Designing a nanobody against Gar1

The nanobody discussed here covers a patch of loops and short stretches of strand on Gar1, an H/ACA RNA-protein complex protein from a Candidatus Helarchaeota archaeon. The patch mixes exposed hydrophobic side chains with polar and charged ones. All structures and changes in binding below come from computation, not from measurement.

Target sequence: MRRINKVLHVSNQKHLIVRVAPNQINVLKIGQTVVTENLTKLGRIFDIFGPVNHPFVSIKLNPDIMGAENLVGEMIYSFEEKKSKKRKRNS

Starting nanobody: QVQLQESGGGLVQAGGSLRLSCAASAANFDDLLMGWYRQAPGKERAAAAAALDSDNYMAADSVKGRFTISRDNAKNTVYLQMNSLKPEDTAVYYCAALDLLSGNLKYWGQGTQVTVSS

Residues are numbered sequentially along each chain, without an antibody numbering scheme, and belong to the binder unless marked as the target's. In the starting model, framework residues Y37, R45 and A47 hydrogen-bond to target N38, while Y37, A47, A50 and L98 gather around target L39. CDR3 meets target T40, K41 and F79, and CDR2 reaches target M1, Y77, F79, E81 and K82. Each mutant is made from the current lead and compared with it, beginning with the starting design.

What does N56->E do in CDR2?

Result: It is predicted to weaken binding greatly. N56 only grazes target M1 and E80, and the mutant cannot be placed reliably on the target. A new negative charge near target E80 may be unwelcome, although that is an inference.

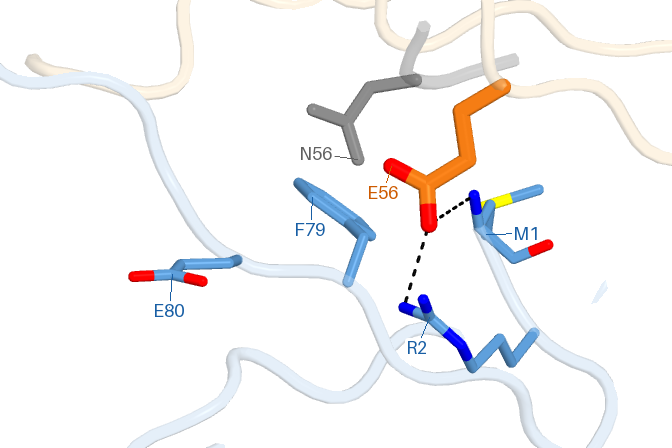
N56->E near target M1, F79 and E80, with the old side chain in gray, the new one in orange and target residues in blue. These views use one predicted model apiece and draw its polar contacts as dashes; the text follows the consensus of the predictions, so the two can differ.

How does M58->F/K106->N fare?

Result: This mutant scores far below the current lead. M58 in CDR2 rests against target M1 and Y77, while K106 in CDR3 lightly brushes target N38, L39 and T40. With no dependable structure for the mutant, the effects of the rigid ring and the lost charge cannot be separated.

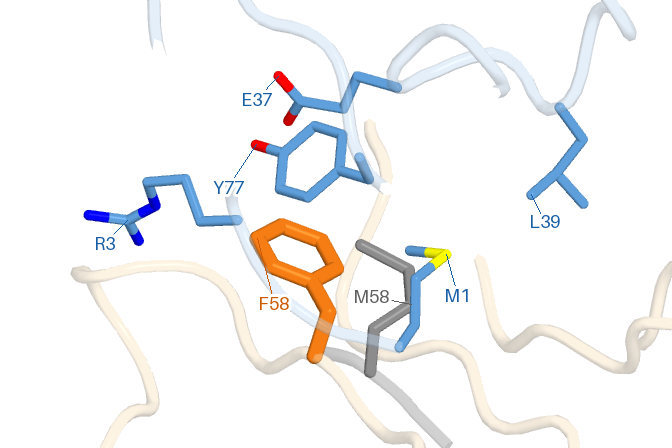
M58->F with target M1, E37, L39 and Y77.

What happens with D31->Y/N104->G?

Result: The modelled interaction gets much weaker. D31 in CDR1 has no lasting target contact, but N104 in CDR3 lies against target T40 and K41 and hydrogen-bonds to the latter's backbone. Glycine has no side chain to do this, making it the likelier cause, though the mutant's binding mode is uncertain and neither mutation is tested alone.

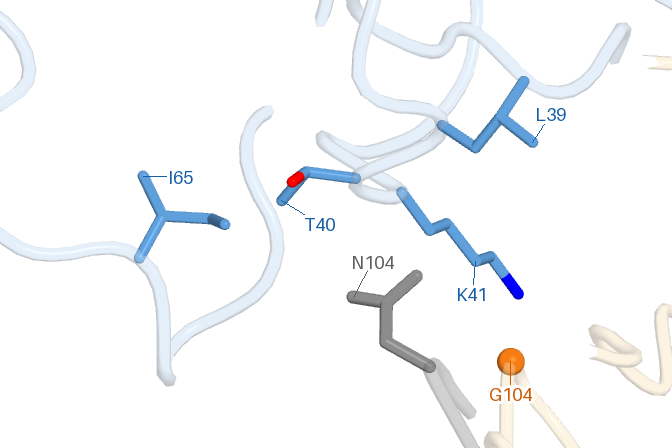
N104->G with target L39, T40, K41 and I65.

What is the effect of Y57->G?

Result: There is a predicted loss, and no clear bound arrangement emerges. Y57 in CDR2 makes only marginal contact with target M1, so the contacts explain little. Glycine may loosen the backbone next to M58.

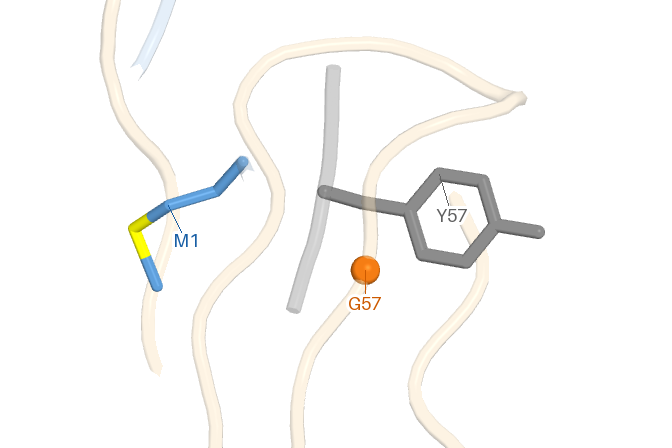
Y57->G beside target M1.

What about L98->F/L101->F, both in CDR3?

Result: The pair is predicted to be strongly deleterious. L98 sits against target L39, whereas L101 has no consistent partner. Phenylalanine is also hydrophobic but is larger and flatter, and it might crowd the group around target L39. The mutant's model is too uncertain to confirm this.

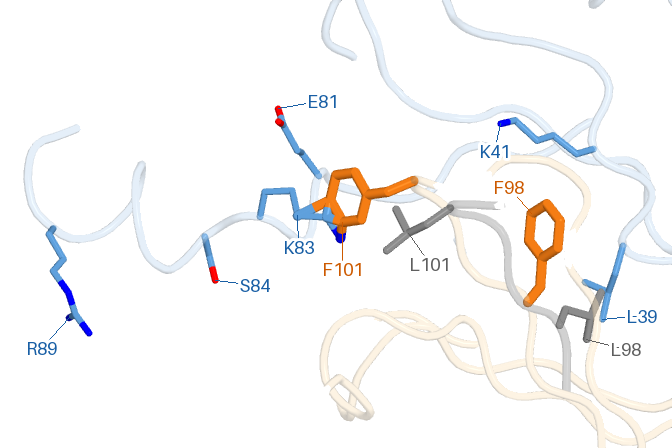
L98->F/L101->F with target residues including L39, K41 and E81.

How does L33->I/Y57->H compare?

Result: It brings a large predicted loss. L33 in CDR1 and Y57 both just skim target M1, and the mutant has no trustworthy placement. Such faint contacts do not account for the size of the loss.

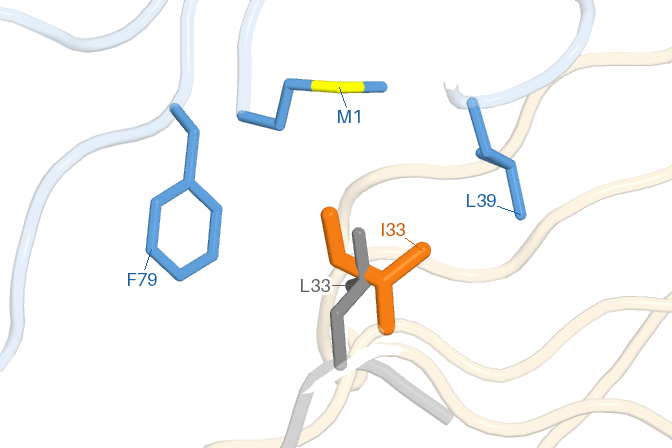
L33->I with target M1, L39 and F79.

What follows from L100->I?

Result: The mutant scores below the current lead. L100 in CDR3 hydrogen-bonds through its backbone to target K41 and leans its side chain on target F79. Isoleucine moves the branch point next to the backbone, which could disturb either contact, but its own position is not reliably predicted.

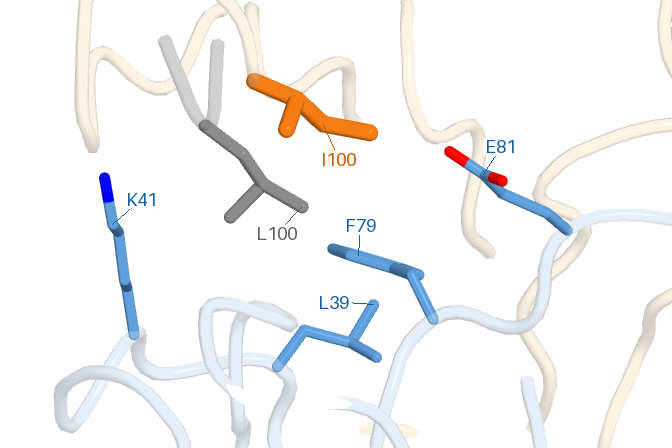
L100->I with target L39, K41, F79 and E81.

And the combination L33->I/L100->I?

Result: Binding is predicted to weaken sharply, again without a well-defined complex. The loss is greater than for L100->I alone, suggesting that L33->I adds a cost of its own. Since L33 hardly reaches target M1, that cost may lie in how the nanobody supports its loops.

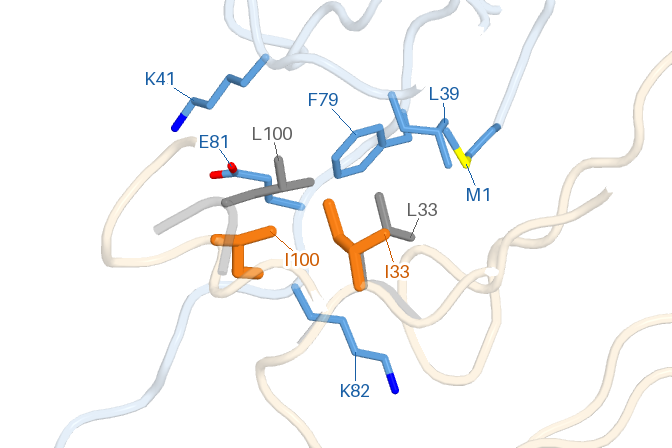
L33->I/L100->I overlaid on the current lead's pose, with target residues including M1, K41 and F79.

What does A50->W/N104->D do?

Result: The modelled interaction becomes far weaker, and the new contacts cannot be read with confidence. The small A50 in CDR2 touches target L39, where tryptophan may not fit. Aspartate at 104 lacks the amide that can donate a hydrogen bond to the backbone of target K41. Either mutation could be responsible.

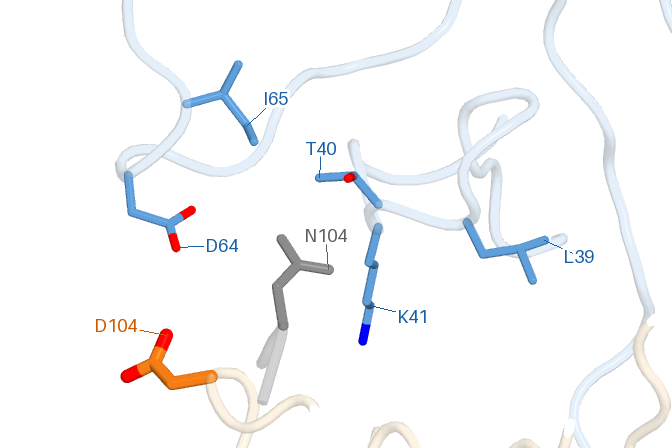
N104->D overlaid on the current lead's pose, with target T40, K41, D64 and I65.

Where does Y57->L/L98->F stand?

Result: It scores far below the current lead. Y57 offers only its slight touch on target M1, while L98 is in direct contact with target L39, and the mutant settles into no reliable complex. Both mutants carrying L98->F show large predicted losses, which hints that the ring is a poor fit beside target L39, though each includes a second mutation.

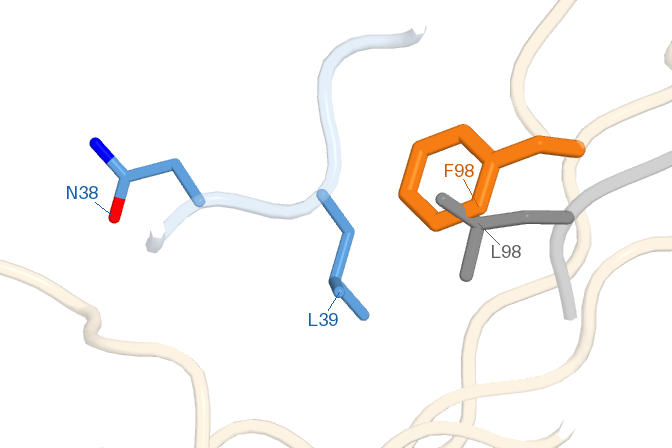
L98->F with target N38 and L39.

How does M58->L fare on its own?

Result: It is predicted to be highly deleterious, leaving no convincing bound structure. Methionine's long, unbranched chain lies along target M1 and Y77, and the shorter, branched leucine perhaps cannot reach as far. Hydrophobicity alone seems insufficient here.

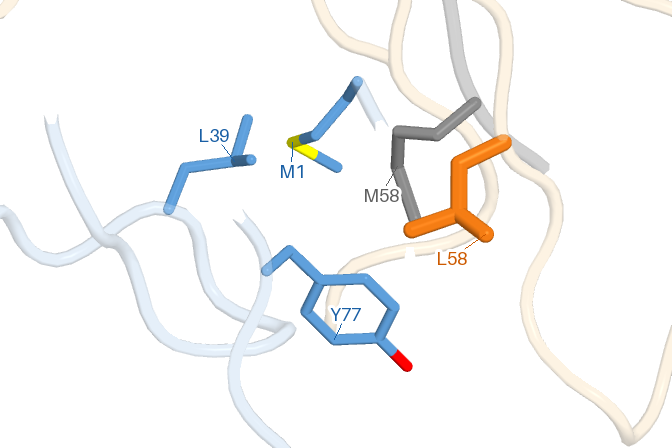
M58->L with target M1, L39 and Y77.

What happens with Y57->T/L101->R?

Result: The pair is predicted to strengthen binding greatly, and this mutant becomes the current lead. The contacts do not explain the gain: T57 only grazes target M1, as tyrosine does, and R101, like the leucine it replaces, has no steady partner. Threonine favors an extended backbone and might steady this stretch of CDR2, while arginine may suit an exposed spot on CDR3 better than a hydrophobic residue. Neither mutation can be given the credit alone, and both are carried forward.

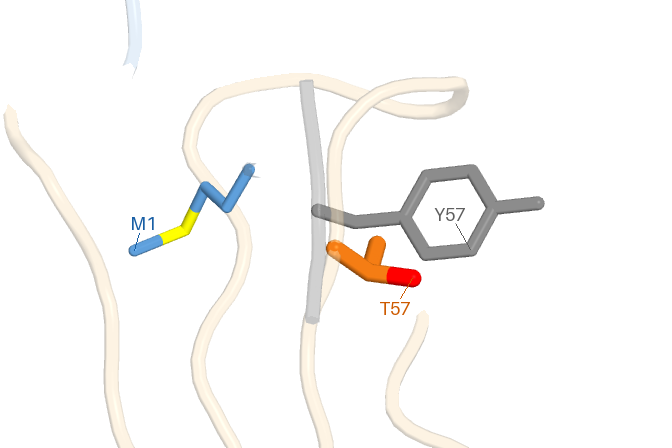
Y57->T beside target M1.

What is the effect of T57->Y/M58->F?

Result: The modelled interaction gets weaker, so the current lead stays. The restored tyrosine again skims target M1, and F58 lies against the same target residues as methionine, M1 and Y77. Elsewhere, A50 loses contact with target L39, and framework K64 comes close to target R3, another positive charge. Giving up threonine may be the cost, but the two mutations are not separated.

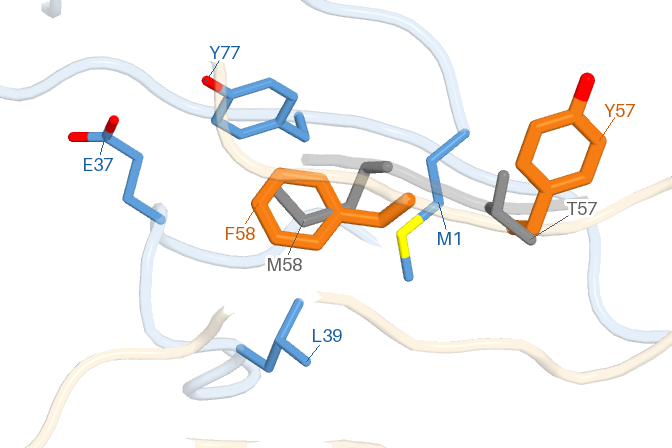
T57->Y/M58->F with target M1, E37, L39 and Y77.

How does L52->A/L100->N compare?

Result: There is a large predicted loss. In the current lead, L52 in CDR2 and L100 in CDR3 both press on target F79, and L100 also rests against target K41 and E81. Alanine is much shorter than leucine and asparagine is polar, so together they probably strip away much of the hydrophobic cover of that aromatic ring. The mutant's placement is too doubtful to show this directly.

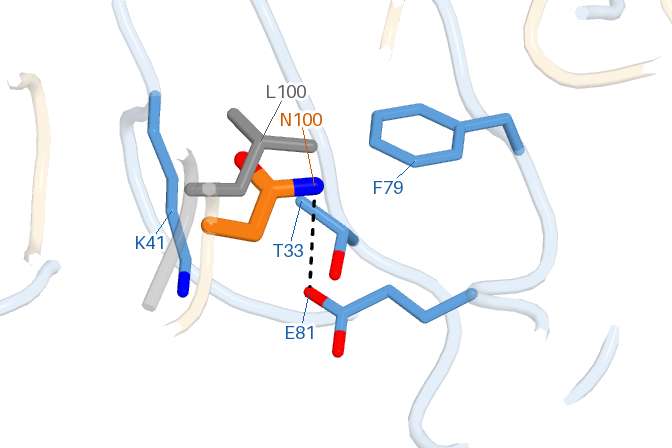
L100->N with target T33, K41, F79 and E81.

What does M58->F/S102->R do?

Result: It is predicted to be beneficial, and both mutations pass into the current lead. F58 keeps methionine's contacts with target M1 and Y77 and adds target E37 and L39. Position 102 in CDR3 has no lasting target contact as either serine or arginine. T57 gains a backbone-to-backbone hydrogen bond with target M1, while N56 loses its bond to that residue's backbone. Y37 and A50 lose contact with target L39, and K64 approaches target R3.

The broader reach of the ring is a plausible source of the gain, although R102 cannot be ruled out. Both earlier mutants with F58 have tyrosine at 57 and score below their leads, so phenylalanine may help only with threonine beside it.

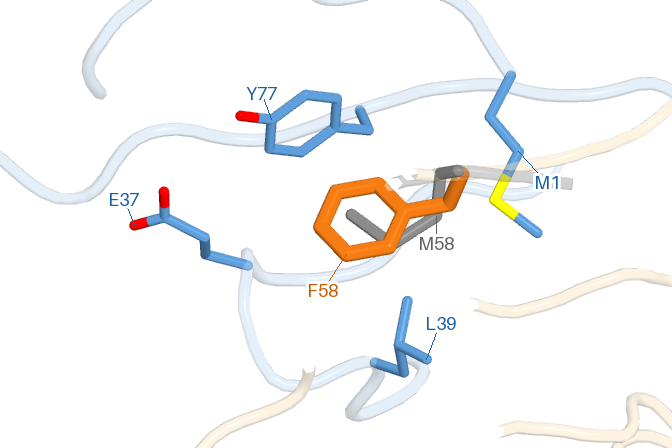
M58->F with target M1, E37, L39 and Y77.

What follows from L52->Y?

Result: This mutant scores above the current lead and replaces it. Leucine touches only target F79, whereas tyrosine keeps that contact, extends along target E81 and K82, and hydrogen-bonds to the backbone of K82. A ring tipped with a hydroxyl seems well suited to a spot where hydrophobic surface gives way to a polar loop. Around it, Y37 and A50 regain target L39 and N56 meets target F79, while L98 loses its contact with target L39. As the only mutation here, L52->Y accounts for the predicted gain.

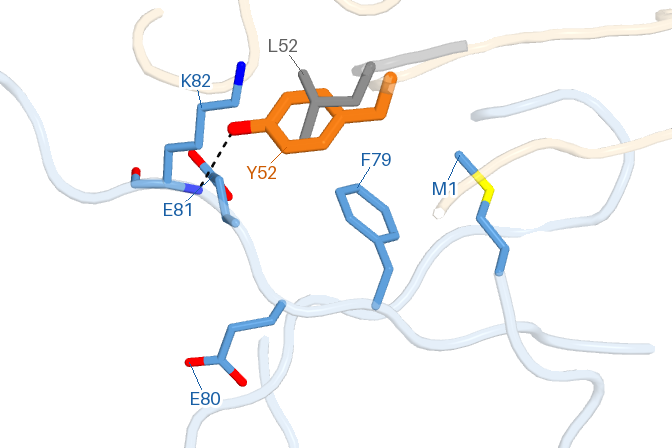
L52->Y with target residues including F79, E81 and K82.

The best design overall is this last one, which carries L52->Y/Y57->T/M58->F/L101->R/S102->R. It scores far above the starting nanobody, and its interface is predicted with confidence.

Final nanobody: QVQLQESGGGLVQAGGSLRLSCAASAANFDDLLMGWYRQAPGKERAAAAAAYDSDNTFAADSVKGRFTISRDNAKNTVYLQMNSLKPEDTAVYYCAALDLRRGNLKYWGQGTQVTVSS

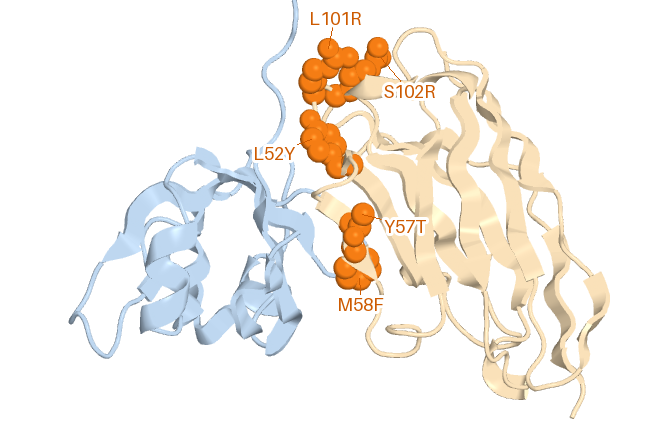
The whole final complex, with the target in pale blue, the binder in pale orange and the side chains that differ from the start as orange spheres.

What does this target want from a binder?

The predictions favor a binder that surrounds target L39 and F79 with well-fitted hydrophobic side chains and makes hydrogen bonds to the loops beside them. Framework Y37 and A47 hold target N38 and L39, helped by the small A50. In CDR3, leucine is preferred at 100, where it spans target K41, F79 and E81, and asparagine at 104 hydrogen-bonds to the backbone of target K41 and to target D64. At the edge, D61 forms a salt bridge with target R3, although the like charge of K64 remains nearby.

In CDR2, the predictions favor tyrosine at 52, which covers target F79 and reaches the backbone of target K82. They also favor threonine at 57, whose backbone pairs with that of target M1, together with phenylalanine at 58 against target E37, L39 and Y77. The arginines at 101 and 102 accompany predicted gains but make no steady contact, so their own value is unknown.

The clearest things to avoid, each predicted to weaken binding by itself, are glutamate at 56, glycine at 57, leucine at 58 and isoleucine at 100. Paired mutations argue less firmly against bulky rings at 50 and 98, isoleucine at 33, small or polar replacements for the residues covering target F79, and loss of the amide at 104. Even swaps between similar hydrophobic residues bring predicted losses, so side-chain shape appears to matter on this surface as well as hydrophobicity.